Side-chain preferences of a minibinder against a Mesorhizobium antitoxin

The target was an antitoxin from Mesorhizobium, or possibly one domain of it: MSVISSVEFQRNFGLYQDKALAEPVIISKNGRERLVLLSVDEYQRLKAHRDGTSAGPENAAPPALQSTAHFSLKNQIPTEPLRELLSHFHSIKSAFVYGSVAKGTDTERSDIDLMVVGDNLNLSELYSAAQNAELRLGRKVSPTFLSPEEWQRKASQKGSFVRKVSTLPKIFLIGSEKDLQAWASKN

Its site comprised a β-strand and the neighbouring helices. The starting design was a 64-residue minibinder: SRKITIYNLKTGEEKEITEKQLFSFLDKADRAVLILGKDLKTFRLYLLYKGAYYPEEYRIKIEN

A model of the two together, with the target as the first chain:
Amino acid sequence: MSVISSVEFQRNFGLYQDKALAEPVIISKNGRERLVLLSVDEYQRLKAHRDGTSAGPENAAPPALQSTAHFSLKNQIPTEPLRELLSHFHSIKSAFVYGSVAKGTDTERSDIDLMVVGDNLNLSELYSAAQNAELRLGRKVSPTFLSPEEWQRKASQKGSFVRKVSTLPKIFLIGSEKDLQAWASKN
Amino acid sequence: SRKITIYNLKTGEEKEITEKQLFSFLDKADRAVLILGKDLKTFRLYLLYKGAYYPEEYRIKIEN
């Protein structure tokens, strides 16, 4: 396996393209391995080594709970379980509901789209909290996690999902619109 | 010399860059994976900025 400097890679790009057909090329900068160049065949070979230990479907089916969720207004949607669960995560700087629920166009079958912004988020615990909320609400919770820097950068990218969301209605669970605008305005 | 096109797979934004600009772009990442396609001209790029949770995805085409 070849490990080369960033300078060597730049000077001999064609050579290392050819070497990547035989084995991965690792590019270091300042003593840290930061870039890997490999062939698509090697990439697919590495992916094929990952066993499909996918999560099985959950067997719980609370149909009676689902029949009682008719509210689509901001103050009447079932956001309180989400707000409660998220309040335990002090690393969250902003969290809000968007999509059909925030627009008031949702049905009882609509997913609850949740955006969570913070540094050093514990994703495994946050996914568990989202699953807990799903059980309590009887509706799928679809979380997206971003750092404030990711929000700033993506909100400035034309055509990005984040830029689209930034201009649409939101129901804040933690923080406010001013927090998002402060990060985006640094562009 | 070489024509390099970078295409953002999520936004559809496309632009031409120089080789120097390509390497400068790669240097901004905390980590990156560059996958050489079978045509030996097209790459898939996964690029992770410091502190980010998800990589950016690009297609890069290099033409002589």

The binder's third strand paired with target R34, V36 and L38 through backbone hydrogen bonds, while its helix lay against target F9, Q10 and F13. All structures were predicted, and each effect came from comparing computed interfaces rather than from measurement. Every variant was made from the current lead, initially the starting design.

Relative to that design, F43W gave an equivalent predicted binder. On the fourth strand, phenylalanine had touched target F13, Q17 and L37, whereas tryptophan kept only the latter two. Contacts gained and lost elsewhere may have balanced out, and the swap was not kept.

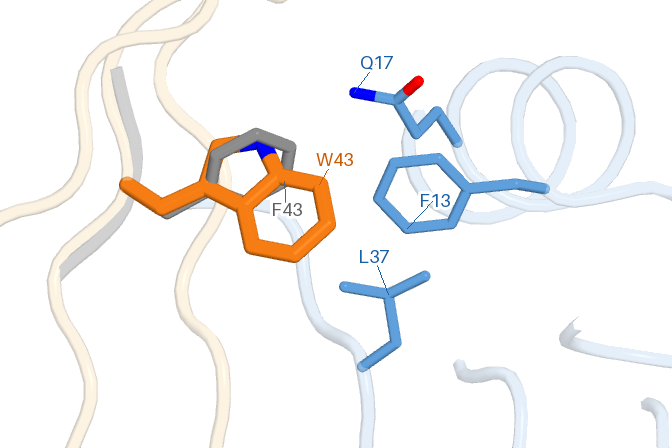
F43W beside target F13, Q17 and L37, with the old side chain gray, the new one orange and target residues blue. In every panel, a dashed line is a polar contact in that particular model; the text follows the consensus of the predictions, so the two can differ.

Where D27K/Y49E was made, predicted affinity fell steeply. Binder D27, in the helix, had formed a salt bridge with target K29, and Y49, on the fourth strand, had rested against target R153. The variant could not be placed reliably. Repulsion between the lysines was plausible, but neither swap was tested alone.

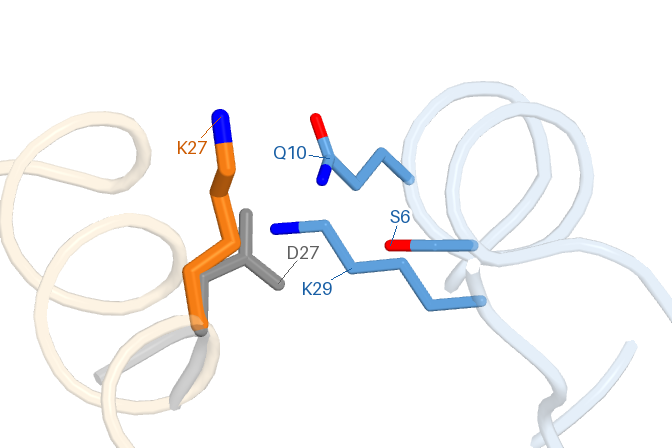
D27K laid onto the earlier pose, near target S6, Q10 and K29.

When the binder carried L22F, its expected affinity rose. This helix position had made no consistent target contact, and the larger ring only grazed target F13. The binder also shifted, bringing its R31 and L48 against target F71, so the benefit may have been partly indirect. This variant became the current lead.

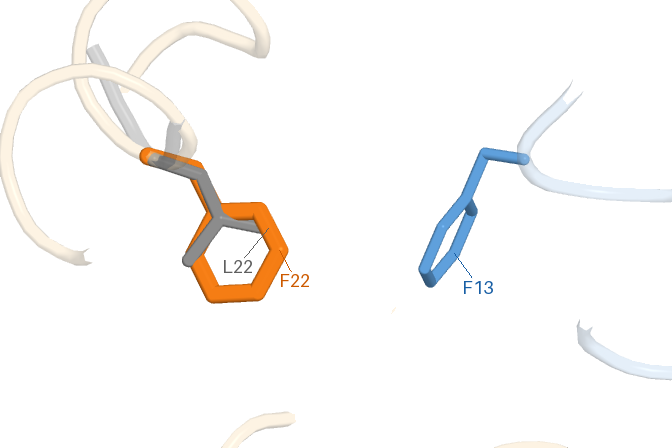
L22F near target F13.

Versus the current lead, R31H was predicted to be the stronger binder. Both side chains lay against target F71 from the third strand, so the contacts did not explain the gain, although a compact ring may suit an aromatic neighbour. The swap was carried forward with L22F.

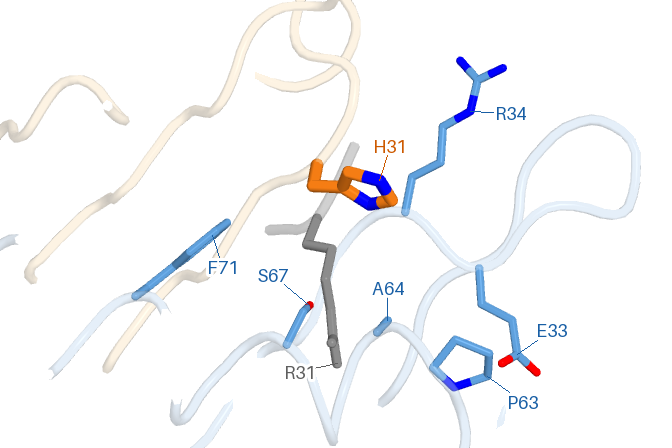
R31H among target R34, A64, S67 and F71.

In the predictions, V33W looked like a large step backward. Valine on the third strand had fitted against target T68 and F71. Tryptophan exchanged the first contact for target V36, and binder L48 lost target F71, suggesting that the indole was too bulky here.

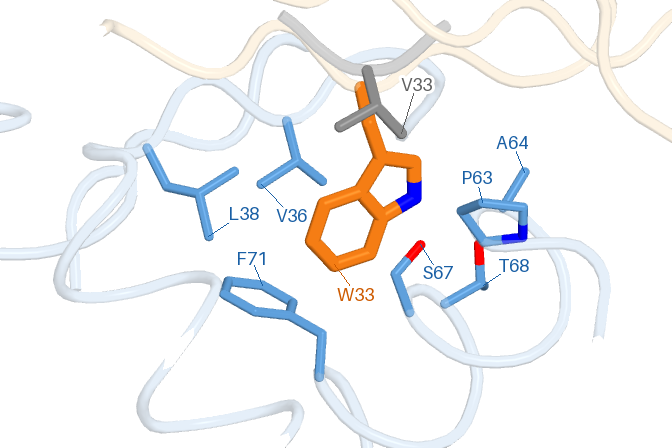
V33W among target V36, T68 and F71.

Relative to the current lead, L34M made a poorer predicted binder. Leucine, midway along the paired strand, had rested on target L37. Methionine retained that contact and the backbone bonds and also reached target F13 and L35. These additions did not explain the loss, though ordering a more flexible side chain may have carried a cost.

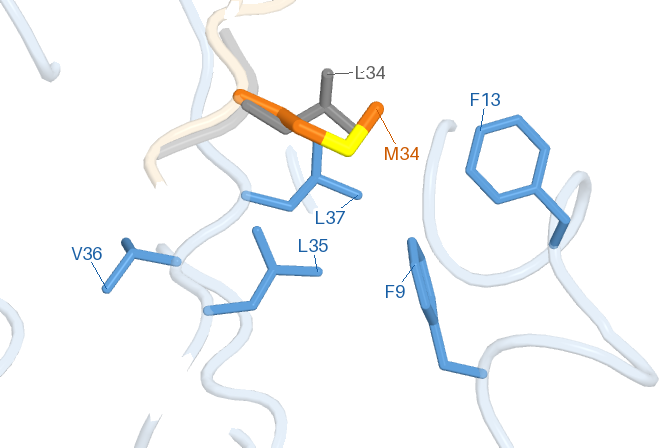
L34M near target F13, L35 and L37.

Where F43H was introduced, computed affinity dropped sharply. Histidine formed a hydrogen bond to target Q17 but gave up the phenylalanine's packing against target F13 and L37. Since tryptophan had been tolerated earlier, the position appeared to need a large hydrophobic surface, which the smaller, polar ring lacked.

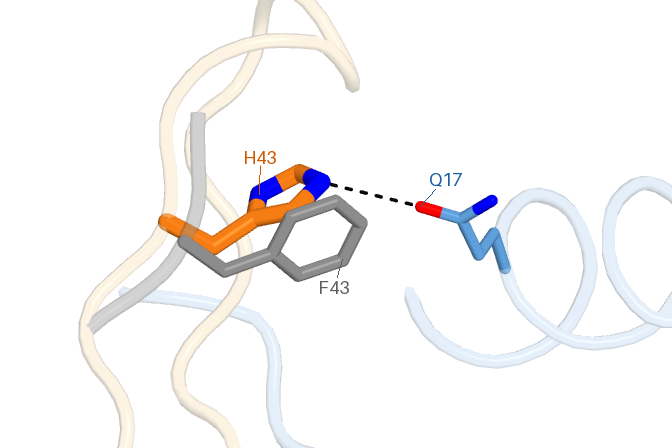
F43H beside target Q17.

With L34W in the binder, expected affinity fell far below that of the current lead. The backbone bonds persisted, and the indole touched target F9 and F13 as well as L37, but binder K38 lost its packing against target V40. Accommodating the ring probably disturbed the fit.

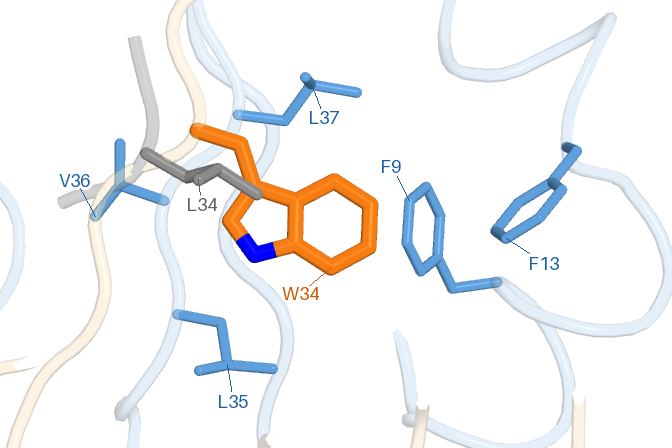
L34W among target F9, F13 and L37.

Versus the current lead, L26V was modelled as the weaker binder. Leucine in the helix had brushed target F9 and L35. Valine settled on target L35, while binder F23 lost target F13. A β-branched residue, generally less suited to helices, may have altered how this one sat.

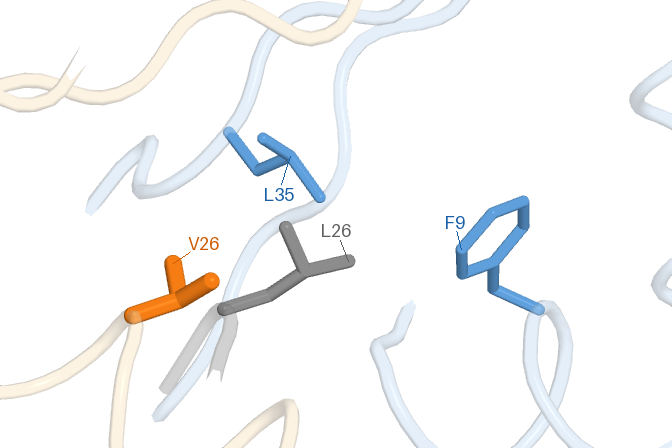
L26V near target F9 and L35.

A32V looked neutral in the predictions and was not retained. This third-strand residue kept its backbone bonds to target R34 and V36, and the added methyl groups reached target L35 without evident benefit. The position seemed to contribute mainly through its backbone.

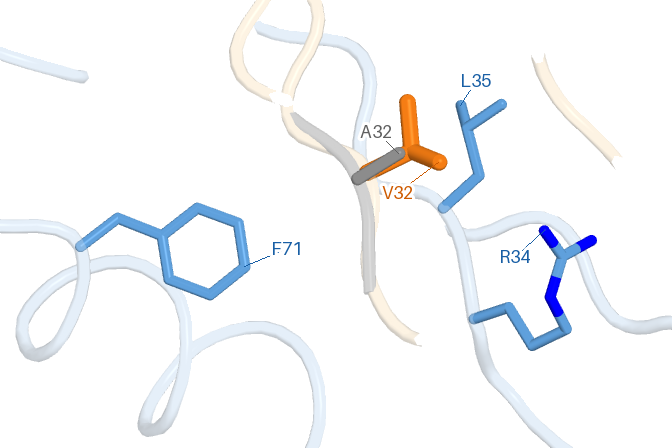
A32V near target R34, L35 and F71.

Relative to the current lead, L36N gave a much poorer predicted binder. Leucine, late in the third strand, had covered target Q17 and L21. Asparagine preserved the strand pairing and hydrogen-bonded to the backbone of target Q17, but this apparently could not replace the lost nonpolar packing.

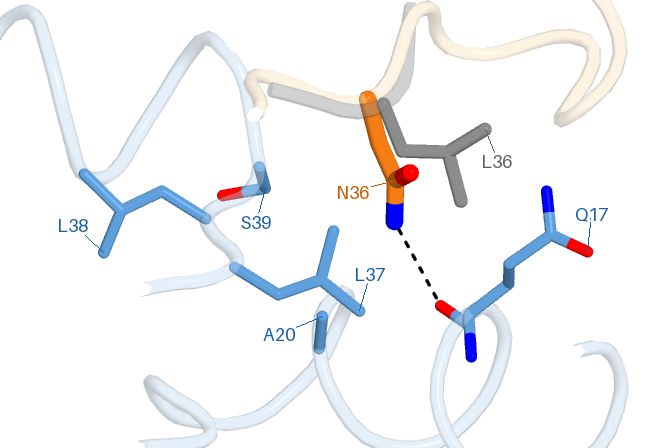
L36N near target Q17, A20 and L38.

Where L34D/Y46F was made, computed affinity fell heavily. Binder L34 had lain on target L37, and Y46, on the fourth strand, on target F71. No dependable pose emerged for the variant. Placing a charge in a hydrophobic patch seemed a likelier cause than removing a hydroxyl, although the effects were not separated.

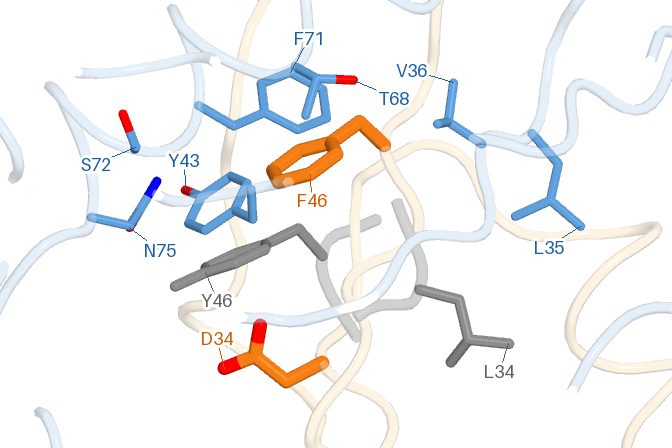
L34D/Y46F laid onto the earlier pose, near target L35, V36, Y43 and F71.

When the binder carried I35V, its expected affinity held steady. Both side chains met target V40 and Y43 from the third strand, suggesting that isoleucine's extra carbon was dispensable. The current lead stayed unchanged.

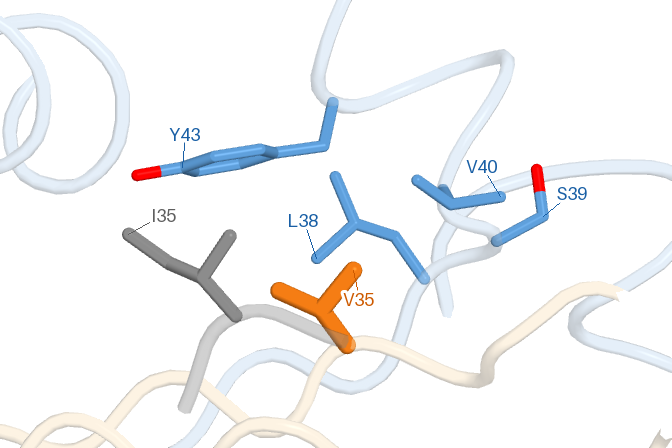
I35V beside target V40 and Y43.

Versus the current lead, L9V/G12L was predicted to bind far more weakly. Neither position, in a loop and the second strand respectively, held a target contact before or after, although binder V33 lost target F71. Direct contacts thus offered no explanation, leaving strain in the binder's fold as one possibility.

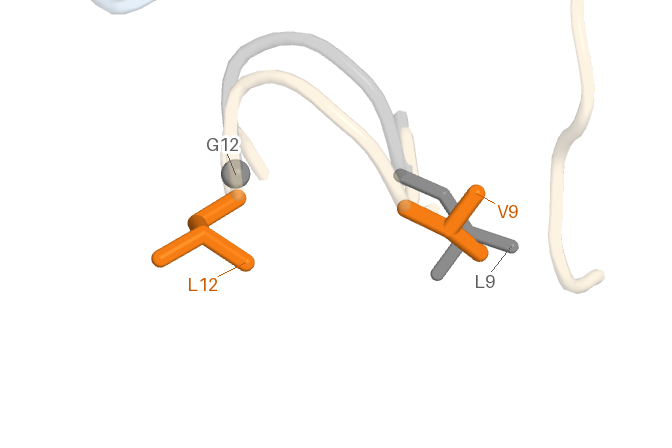
L9V/G12L, with no target residue close enough to be drawn.

L36M/P55Y looked like an improvement in predicted binding. Methionine preserved the strand pairing and leucine's contacts with target Q17 and L21. On the fifth strand, proline had touched target N75, whereas tyrosine hydrogen-bonded to it and lay against target F71. These gains may have outweighed packing lost by binder V33 and F43, but neither swap could be credited alone. Both were kept.

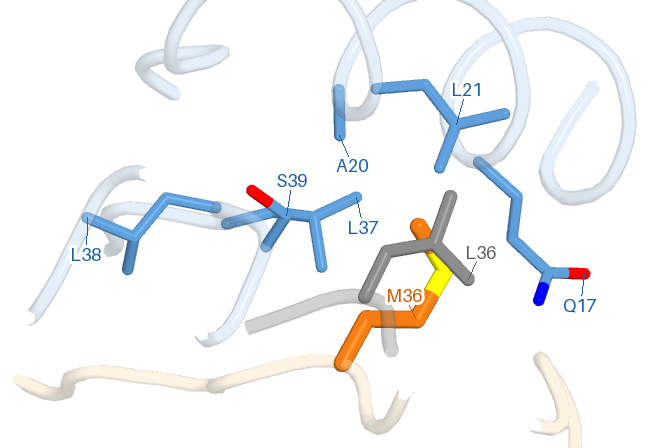
L36M near target Q17, A20 and L21.

The best design carried L22F/R31H/L36M/P55Y and was predicted to bind far better than the start, with a confidently modelled interface: SRKITIYNLKTGEEKEITEKQFFSFLDKADHAVLIMGKDLKTFRLYLLYKGAYYYEEYRIKIEN

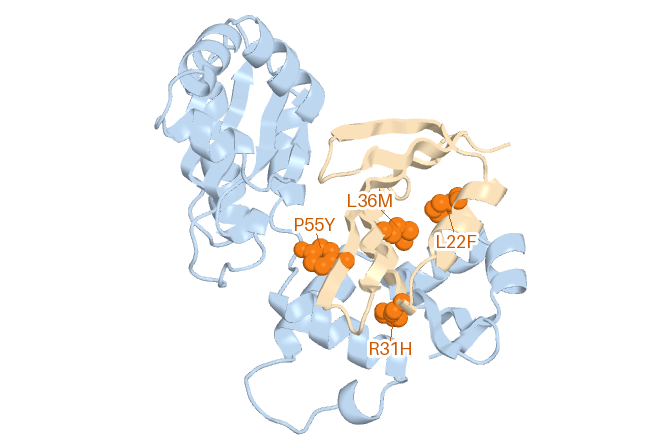
The final complex, with the target pale blue, the binder pale orange and the side chains changed by L22F/R31H/L36M/P55Y as orange spheres.

Overall, the predictions favored a binder whose positions 32, 34 and 36 paired with the target strand and carried nonpolar side chains of suitable size. Alanine or valine served at 32, leucine at 34, isoleucine or valine at 35, and leucine or methionine at 36. Around this strand they favored rings: binder F22, F23 and F43 toward target F13, histidine at 31, and possibly tyrosine at 55 toward target F71 and N75. They disfavored tryptophan at binder positions 33 and 34, methionine at 34, valine at 26, and polar replacements at 36 and 43, even when these added a hydrogen bond. Less certainly, the paired swaps argued against a charge at 34, reversing the charge facing target K29, or altering binder L9 and G12 together.